# A minibinder on the helical face of a Bacteroidota N-acetyltransferase

An exposed valine sat in the middle of the binding site on the target, an N-acetyltransferase from Bacteroidota, within a nonpolar patch edged by polar residues. The binder, a 71-residue miniprotein, covered it with its second and third helices. All structures and effects on binding described here were computed, not measured.

Target sequence: MIIRKATLSDVVPLIVLVTEFRKIYKQESNPEELQTFLEERINKGDSEILVAVVENQLAGYAQLFPSFSTIKLNKIWILNDLFVLEAFRGKGIASLLIKTILKFSKATQRKQVWLLTGNNNKSAQQLYNKLGFNNTKFKHYVYNN

Starting binder: MMTFEEKIEELEELARKVKRESRSFHGRRRSSRSPLWSQFLKLLVKIIQDDGKAFPSNEKYAYIMSIIRAV

Predicted structure:
């Protein structure tokens, strides 16, 4: 199993993974919008996408957005996406993706890695706690246009 | 309503057409945005989205990935 940065050659396999990821959130996916979104992220480098490869197949991915913390006066990573295909679950892939991200955050001189997880996603919460993440008291609010 | 196997056969046919088209348009960025390419991507996403059951088995997923690599 290999964890590496995504390249443009990964876009079509990533469309499969991202489509599955979006199904969890009941979002229908437009293939052309997905292709454009992914190509722009990779070409502009305004996110970091890591892929987990098992036997030449993308088994999972993670997406990091660069951001800042005014409180810390420093750069951070936002771990926005973490997804492993159901057929590849139970093999420690999510844990290895996160561990790689934590190494990557140190290597890229980011002070923190932030994430959101669902209140009812107990398994994810347990995994993050085990890997050293701490819950906060802040609430997340969204305004829709 | 098409079966999974029927959708896969159509995906393979589109992949072959897309590959032939891309050989004819070497260096053209817009070949990835052609009507054939759009049809291929649309069917691919439809196969993934329309699965009201668990995602296809590892064998079926590997087969889909082999079609993708051929494009």
């Amino acid at each position: 199993m290999i964890i590496r940065k995504a390249t443009l050659s990964d876009v079509v396999p990533l469309i499969v993974l991202v489509t599955e990821f979006r199904k969890i959130y009941k979002q229908e996916s437009n293939p052309e919008e997905l292709q454009t979104f992914l190509e722009e992220r990779i070409n502009k480098g305004d996110s970091e996408i890591l892929v987990a490869v098992v036997e030449n197949q993308l088994a999972g991915y993670a997406q990091l957005f660069p951001s800042f913390s005014t409180i810390k006066l420093n750069k951070i990573w936002i771990l926005n996406d973490l997804f492993v295909l159901e057929a590849f679950r139970g093999k420690g892939i999510a844990s290895l993706l996160i561990k790689t991200i934590l190494k990557f955050s140190k290597a890229t001189q980011r002070k923190q890695v932030w994430l959101l997880t669902g209140n009812n996603n107990k398994s994810a919460q347990q995994l993050y706690n085990k890997l050293g993440f701490n819950n906060t008291k802040f609430k997340h609010y969204v305004y829709n246009n | 309503m098409m079966t999974f196997e029927e959708k896969i056969e159509e995906l393979e046919e589109l992949a072959r057409k897309v590959k032939r088209e891309s050989r004819s348009f070497h260096g053209r960025r817009r070949s990835s945005r052609s009507p054939l390419w759009s049809q291929f991507l649309k069917l691919l996403v439809k196969i993934i989205q329309d699965d009201g059951k668990a995602f296809p088995s590892n064998e079926k997923y590997a087969y889909i990935m082999s079609i993708i690599r051929a494009v």

At the start, binder Trp37, Leu41, Leu44, Val45 and Ile48 on helix 2 lay across a target surface that included Val12, Ile15, Val16 and Pro31. From helix 3, binder Tyr61 reached target Val16, while Met65 and Ile68 rested on target Pro13. Each design made its swaps in the template, the best binder up to that point.

## The central patch and its edges

Design 1 swapped serine 38 to threonine, leucine 41 to phenylalanine and tyrosine 61 to phenylalanine. With these swaps, the template was predicted to remain by far the better binder. Ser38 had hydrogen-bonded to target Glu32, and Leu41 had lain against target Ile15 and Gln35. Tyr61 had nestled among target Val16, Gln57, Leu85 and Phe88, bonding to the backbone of target Leu58. The variant could not be placed reliably, so crowding at 41 and the missing hydroxyl at 61 were only possible causes.

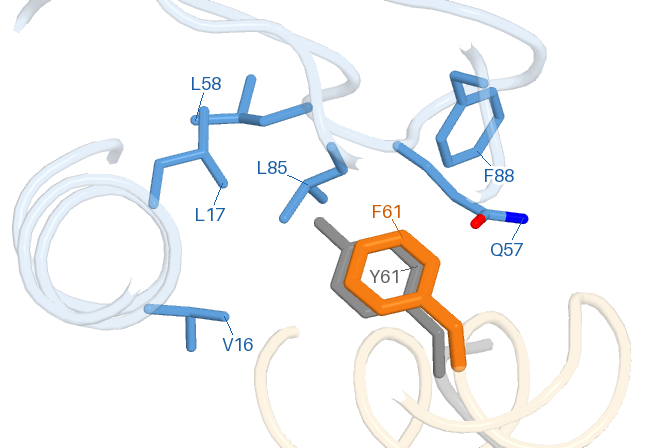
Tyrosine 61 to phenylalanine, with the old side chain in gray, the new one in orange, and target residues including Val16, Leu58 and Phe88 in blue. Only one of the repeated predictions is pictured each time, with dashes for its possible hydrogen bonds; a bond that most other predictions lack is treated as absent in the text.

Design 2 swapped leucine 41 to isoleucine, lysine 42 to phenylalanine and tyrosine 61 to lysine. Relative to the template, it was predicted to be a far poorer binder. Lys42 had leaned on target Pro31, but no trustworthy arrangement emerged for comparison. Putting a charge in the largely nonpolar surroundings of binder Tyr61 may have been costly, as may reshaping Leu41.

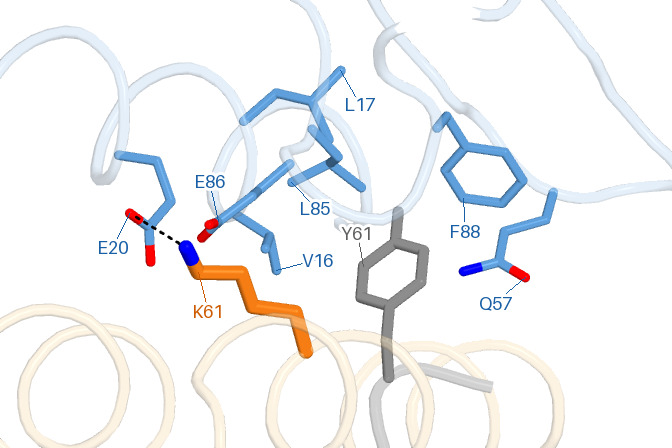
Tyrosine 61 to lysine, beside target Val16, Glu20, Leu85 and Phe88.

Design 3 swapped arginine 33 to glutamine, serine 38 to phenylalanine and isoleucine 48 to valine. The modelled interaction was essentially unaffected, and the template stayed. Loop residue 33 lost its target contacts, including a salt bridge to Glu39 and a hydrogen bond to Thr36, while the backbone of binder Ser32 gained a bond to target Gln35. Phe38 rested against target Glu32 instead of bonding to it, and Val48 kept the contacts of isoleucine.

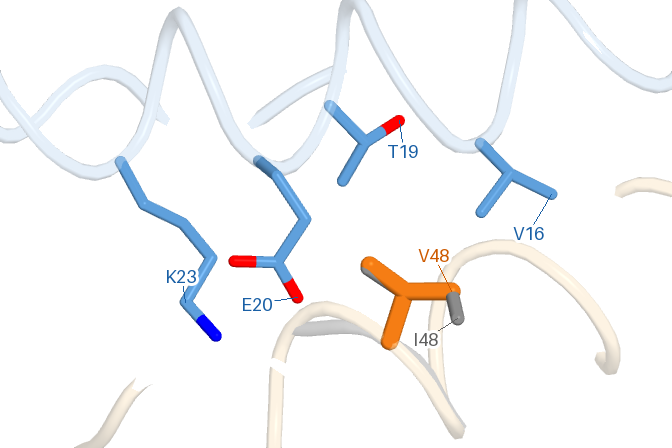
Isoleucine 48 to valine, against target Val16, Thr19, Glu20 and Lys23.

Design 4 swapped isoleucine 8 to valine, glutamate 10 to lysine and isoleucine 48 to valine. With these in place, the template was outperformed in the prediction, and all three were carried forward. Positions 8 and 10, on helix 1, had no lasting target contact before or after. Val48 still lay on target Val16, Thr19 and Glu20, its backbone bonded to target Lys23. The contacts did not explain the gain.

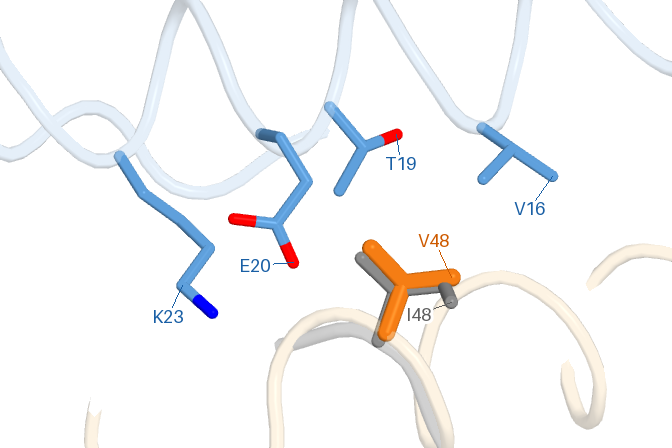
Isoleucine 48 to valine, with target Val16, Thr19, Glu20 and Lys23 around it.

Design 5 swapped glutamine 49 to histidine, lysine 53 to threonine and arginine 69 to phenylalanine. This made a poorer predicted binder than the template. Gln49 and Arg69 had hydrogen-bonded to the target backbone at Ser29 and Asn56, respectively. His49 instead engaged target Lys23, Phe69 lay on target Pro13, and position 53 stayed peripheral. The new contacts may not have repaid the lost bonds.

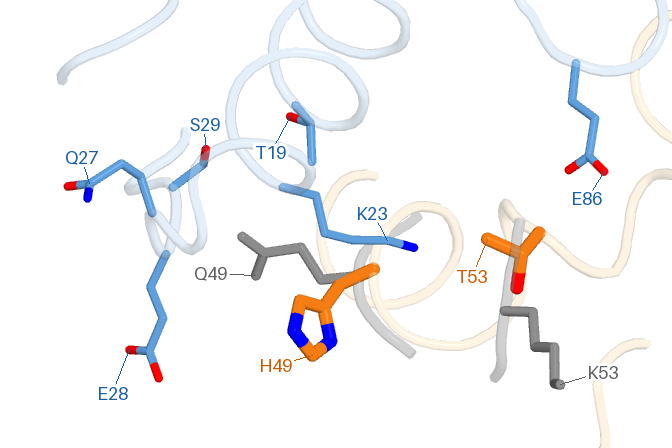
Glutamine 49 to histidine and lysine 53 to threonine, near target Thr19, Lys23, Ser29 and Glu86.

Design 6 swapped leucine 41 to phenylalanine, valine 48 to methionine and asparagine 58 to tyrosine. The computed interaction suffered badly. Leu41 had fitted against target Pro31 and Gln35, and Val48 against target Val16 and Thr19, whereas loop residue Asn58 had only grazed the target near Phe88. Every side chain grew, suggesting crowding, but there was no dependable structure to confirm it.

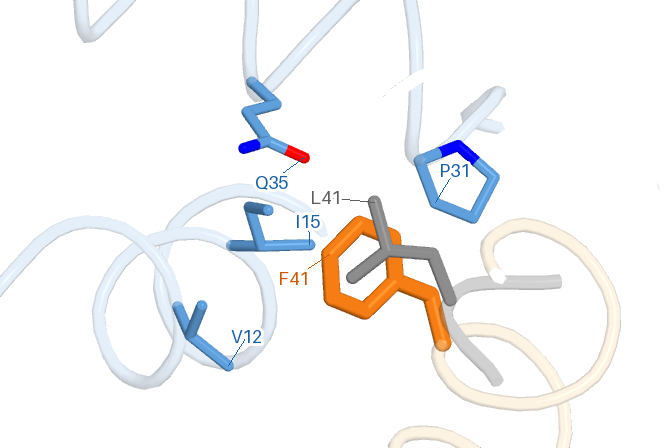
Leucine 41 to phenylalanine, among target Val12, Ile15, Pro31 and Gln35.

## Helix 3 and the loop before helix 2

Design 7 swapped arginine 28 to isoleucine and isoleucine 68 to methionine. Against this pair, the template was expected to remain the better binder. Loop position 28 held no steady contact in either form. Met68 kept target Val12 and Pro13 and also reached Val16, so the added packing left the decline unexplained.

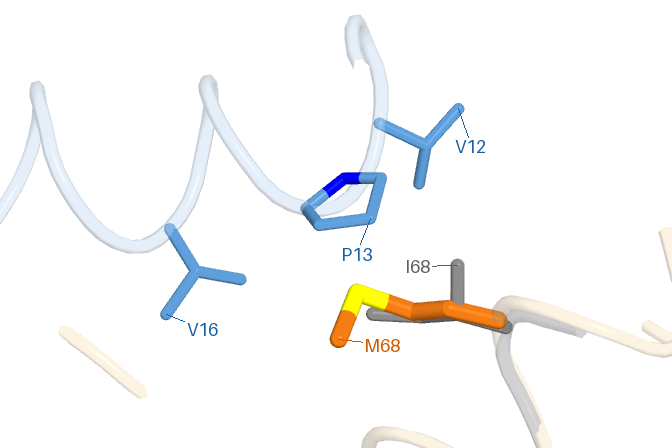
Isoleucine 68 to methionine, over target Val12, Pro13 and Val16.

Design 8 swapped arginine 33 to tyrosine, aspartate 50 to glutamate and alanine 62 to valine. Relative to the template, it was modelled as a poorer binder. Tyr33 gave up the salt bridge to target Glu39, position 50 stayed out of contact, and Val62 settled against target Gln57. The lost bridge was an incomplete explanation at best, since design 3 had shed it without net cost.

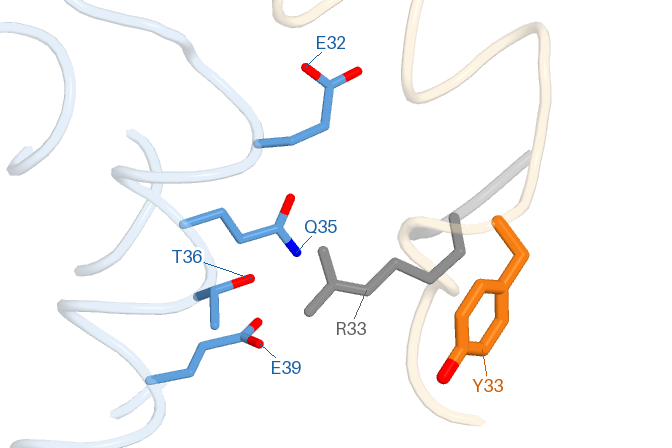
Arginine 33 to tyrosine, near target Glu32, Gln35, Thr36 and Glu39.

Design 9 swapped serine 32 to methionine, lysine 42 to isoleucine and methionine 65 to serine. The predicted interaction hardly changed, and the template was kept. Met32 only skimmed the target, and Ile42 rested on target Pro31 as lysine had. Ser65 lost methionine's contact with target Pro13, which seemed either dispensable or offset by the other swaps.

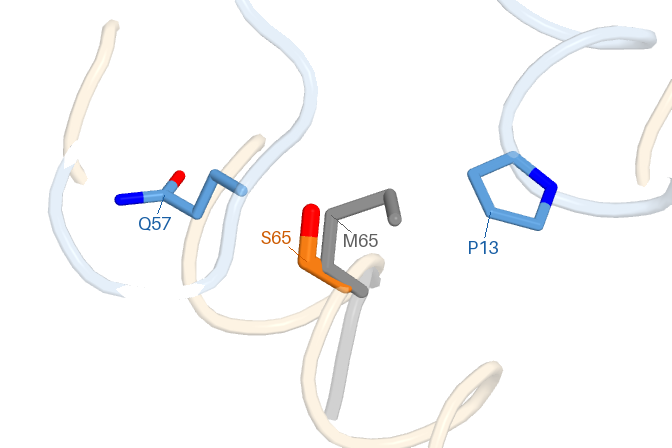
Methionine 65 to serine, with target Pro13 and Gln57.

## Along helix 2

Design 10 swapped serine 32 to phenylalanine and proline 56 to valine. With these swaps, the template was predicted to be far outperformed, and the variant replaced it. Phe32 made no lasting contact, but Val56, near the end of helix 2, met target Leu85, which proline had not engaged. Binder Trp37 and Phe40 gained packing against target Gln35 and Val12, respectively, while Ser38 and Lys42 loosened from target Glu32 and Pro31. A new nonpolar contact and the removal of a helix-disrupting proline were plausible reasons, although neither swap was tested alone.

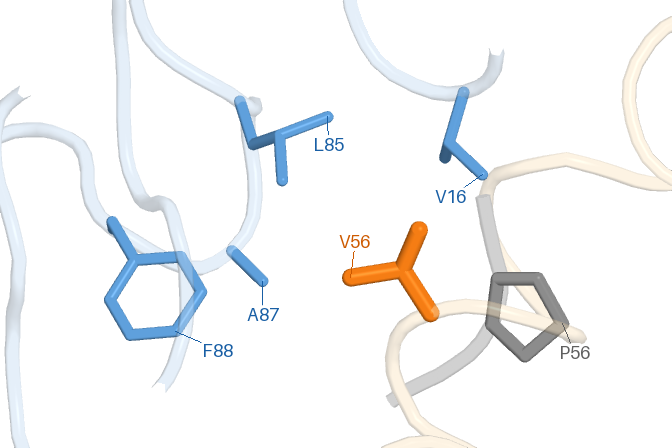
Proline 56 to valine, with the old binder laid onto the new pose beside target Val16, Leu85, Ala87 and Phe88.

Design 11 swapped valine 45 to tryptophan, glycine 52 to aspartate and arginine 69 to aspartate. This made a much poorer predicted binder than the template, with no reliable placement. Val45 had sat against target Ser29 and Pro31, perhaps leaving no room for an indole. Gly52 had lain near target Glu20, and Arg69 had paired with target Asp10, so both aspartates risked repulsion.

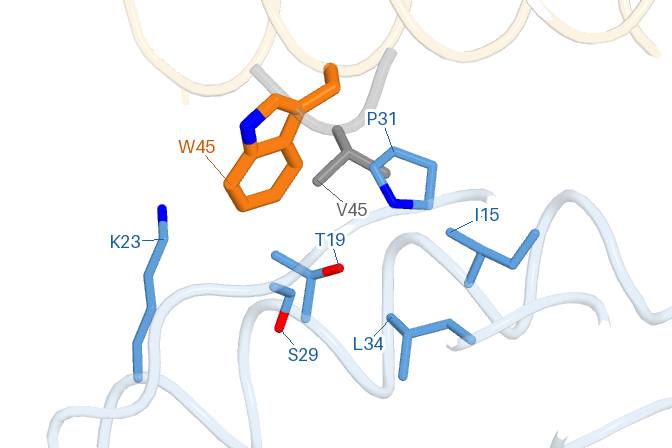
Valine 45 to tryptophan, among target Ile15, Thr19, Ser29, Pro31 and Leu34.

Design 12 swapped phenylalanine 40 to valine, valine 45 to alanine and lysine 53 to leucine. The modelled interaction suffered severely, and the binder's position became uncertain. Phe40 had covered target Val12, Val45 had met target Pro31, and Lys53 had formed a salt bridge with target Glu86. Shrinking the two nonpolar side chains probably left helix 2 poorly seated, though the lost charge could also have mattered.

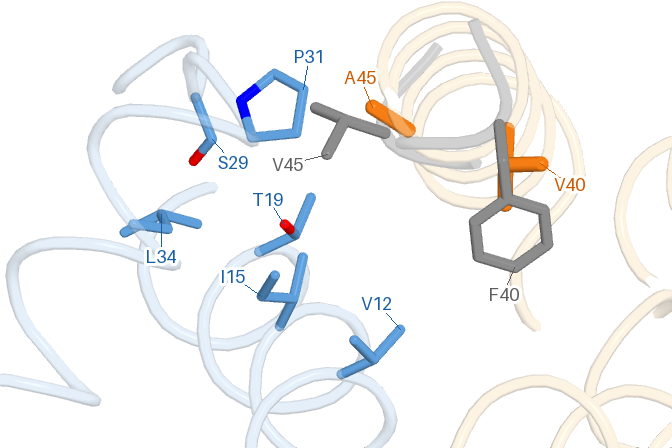
Valine 45 to alanine and phenylalanine 40 to valine, facing target Val12, Ile15, Ser29 and Pro31.

## Around target Val12 and Val16

Design 13 swapped lysine 53 to proline, isoleucine 68 to methionine and arginine 69 to glutamine. With these made, the template was outperformed in the computation, and all three were carried forward. Arg69 had paired with target Asp10 but also lain close to the like-charged target Arg4. Gln69 hydrogen-bonded to that aspartate and stayed on target Pro13, plausibly keeping a polar link without the repulsion. Pro53 surrendered the bridge to target Glu86, and Met68 stayed on target Val12. No swap could be credited alone, and Met68 had also appeared in the poorer design 7.

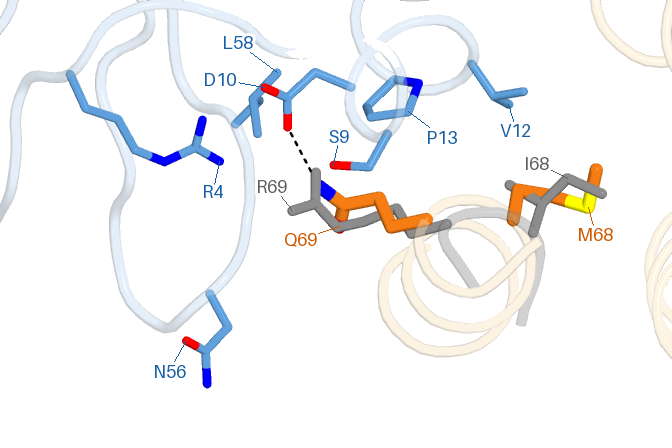
Arginine 69 to glutamine and isoleucine 68 to methionine, near target Arg4, Asp10, Val12 and Pro13.

Design 14 swapped arginine 30 to lysine, lysine 42 to glutamate and methionine 68 to alanine. Relative to the template, it was expected to bind far more poorly. Lys30 merely brushed target Leu8, where arginine had packed. Ala68 lost target Val12, as did binder Phe40 and Met65, so uncovering that valine was a likely cost. Glu42 remained marginal but brought an acid toward target Glu32.

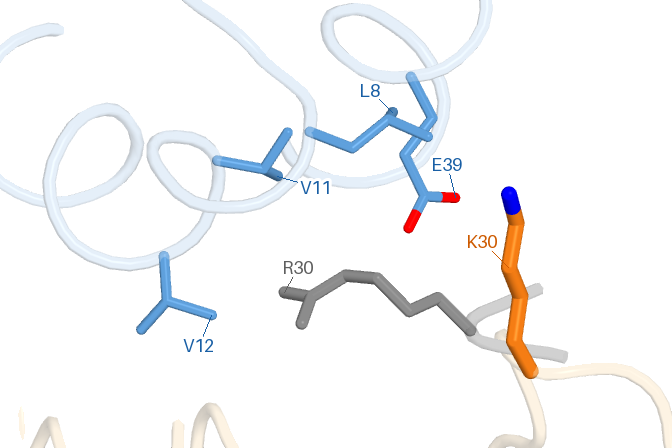
Arginine 30 to lysine, beside target Leu8, Val11, Val12 and Glu39.

Design 15 swapped arginine 33 to leucine, leucine 44 to lysine and glycine 52 to aspartate. The predicted interaction suffered greatly, and no credible complex emerged. In this template, Arg33 had hydrogen-bonded to target Gln35, Thr36 and the Glu32 backbone, which a leucine side chain could not do. Leu44 had covered target Val16, probably a poor place to bury a charge, and Asp52 again risked repelling target Glu20.

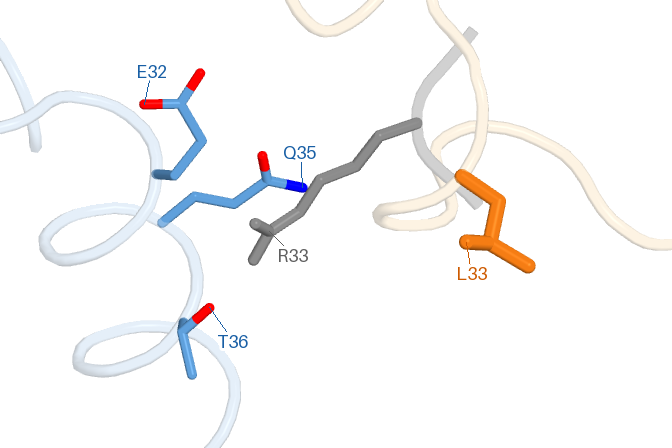
Arginine 33 to leucine, with the variant laid onto the earlier pose beside target Glu32, Gln35 and Thr36.

## The acidic rim

Design 16 swapped lysine 42 to arginine, serine 57 to glycine and alanine 62 to lysine. With these swaps, the template was predicted to be roughly matched, and it stayed. Arg42 lay on target Pro31 and formed a salt bridge with target Glu32, both of which lysine had only skimmed. Lys62 kept target Gln57 and bonded to the backbone of target Glu55, while Gly57 held no contact. The added bonds brought no evident gain.

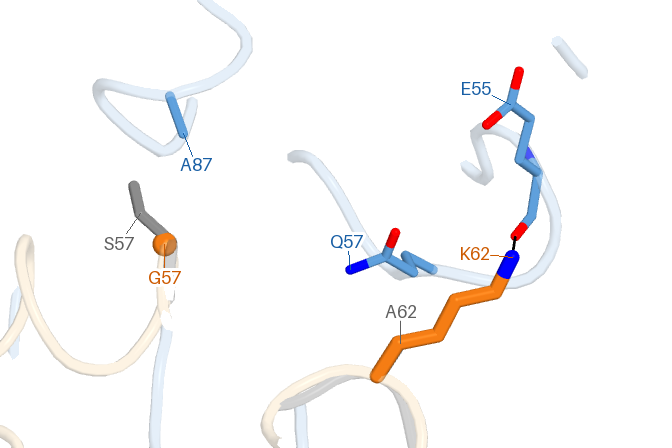
Alanine 62 to lysine and serine 57 to glycine, near target Glu55, Gln57 and Ala87.

Design 17 swapped lysine 42 to arginine and serine 57 to arginine. This made an equivalent predicted binder, and neither swap was kept. Arg42 again paired with target Glu32, and Arg57 reached target Glu86, whereas serine had just grazed target Ala87. Such rim salt bridges may have earned little because water already solvated the charges well.

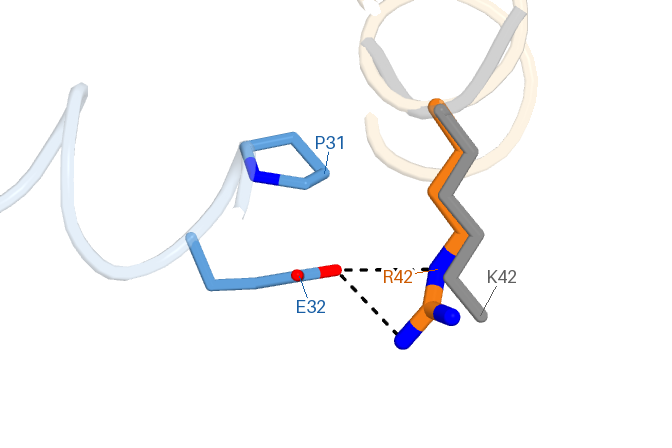
Lysine 42 to arginine, beside target Pro31 and Glu32.

## The binding faces of helices 2 and 3

Design 18 swapped serine 31 to isoleucine, phenylalanine 40 to serine and glutamine 69 to histidine. The computed interaction suffered. Loop position 31 stayed out of contact, but Ser40 let go of target Val12. His69 lost both the bond to target Asp10 and the packing against Pro13, scarcely reaching target Ser9. The losses at either position could have explained the decline.

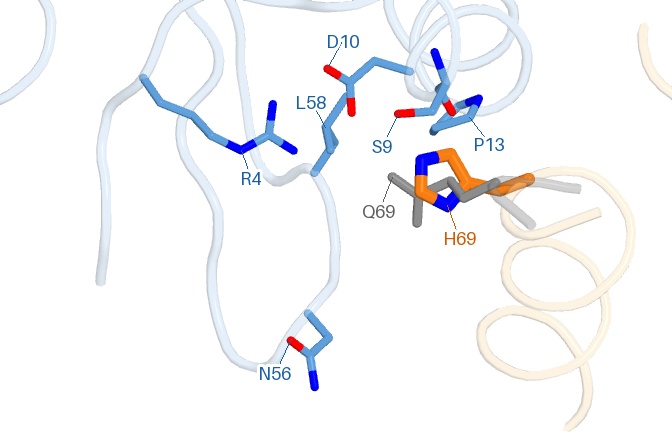
Glutamine 69 to histidine, near target Arg4, Ser9, Asp10 and Pro13.

Design 19 swapped leucine 41 to alanine and tyrosine 61 to alanine. Against this pair, the template was predicted to be much the better binder. Ala41 no longer reached target Gln35, Ala61 lost target Val16, and binder Met65 also left that valine. New contacts elsewhere, such as binder Leu44 on target Ile15, apparently could not replace the missing bulk.

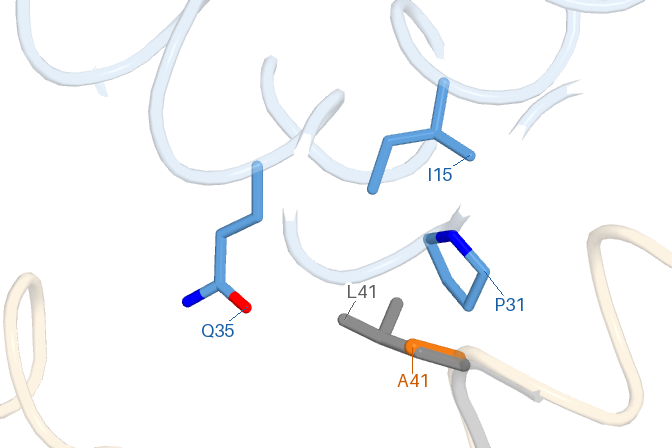
Leucine 41 to alanine, facing target Ile15, Pro31 and Gln35.

## The whole interface

The best binder overall was design 13: MMTFEEKVEKLEELARKVKRESRSFHGRRRSFRSPLWSQFLKLLVKIVQDDGPAFVSNEKYAYIMSIMQAV

It carried Val8, Lys10 and Val48 from design 4, Phe32 and Val56 from design 10, and its own Pro53, Met68 and Gln69. It was predicted to bind far better than the starting binder, with a confidently modelled interface.

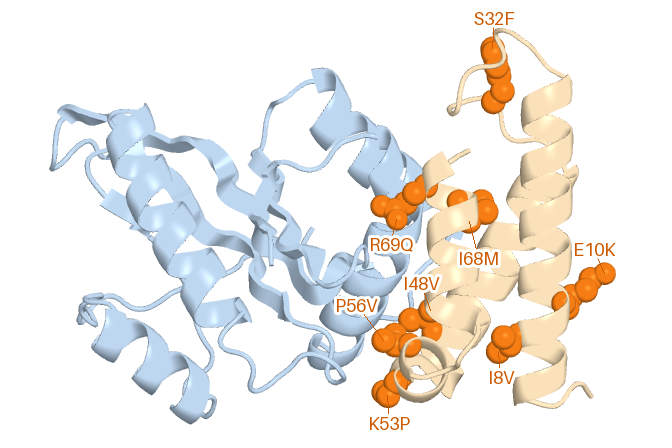
The final complex, with the target in pale blue, the binder in pale orange and the side chains that differ from the start as orange spheres.

The predictions favored continuous nonpolar cover of the target's exposed valines, although grouped swaps left each position's role an inference. Binder Trp37, Phe40, Met65 and Met68 surrounded target Val12, while binder Leu44, Val48, Tyr61 and Met65 surrounded target Val16. Val56 extended this cover to target Leu85. Fit seemed to matter too, since every design that replaced binder Leu41, Val45 or Tyr61 fared far worse.

At the edges, the predictions favored neutral hydrogen-bonding side chains, with Gln49 at the backbone of target Ser29 and Gln69 beside target Asp10 and Arg4. Binder Arg33 supplied further bonds, whereas extra rim salt bridges added no clear benefit. The predictions weighed against designs with charges at binder positions 44 or 61, aspartates at 52 or 69, bulky rings at 41 or 45, or small side chains at 40, 41, 45, 61 or 68.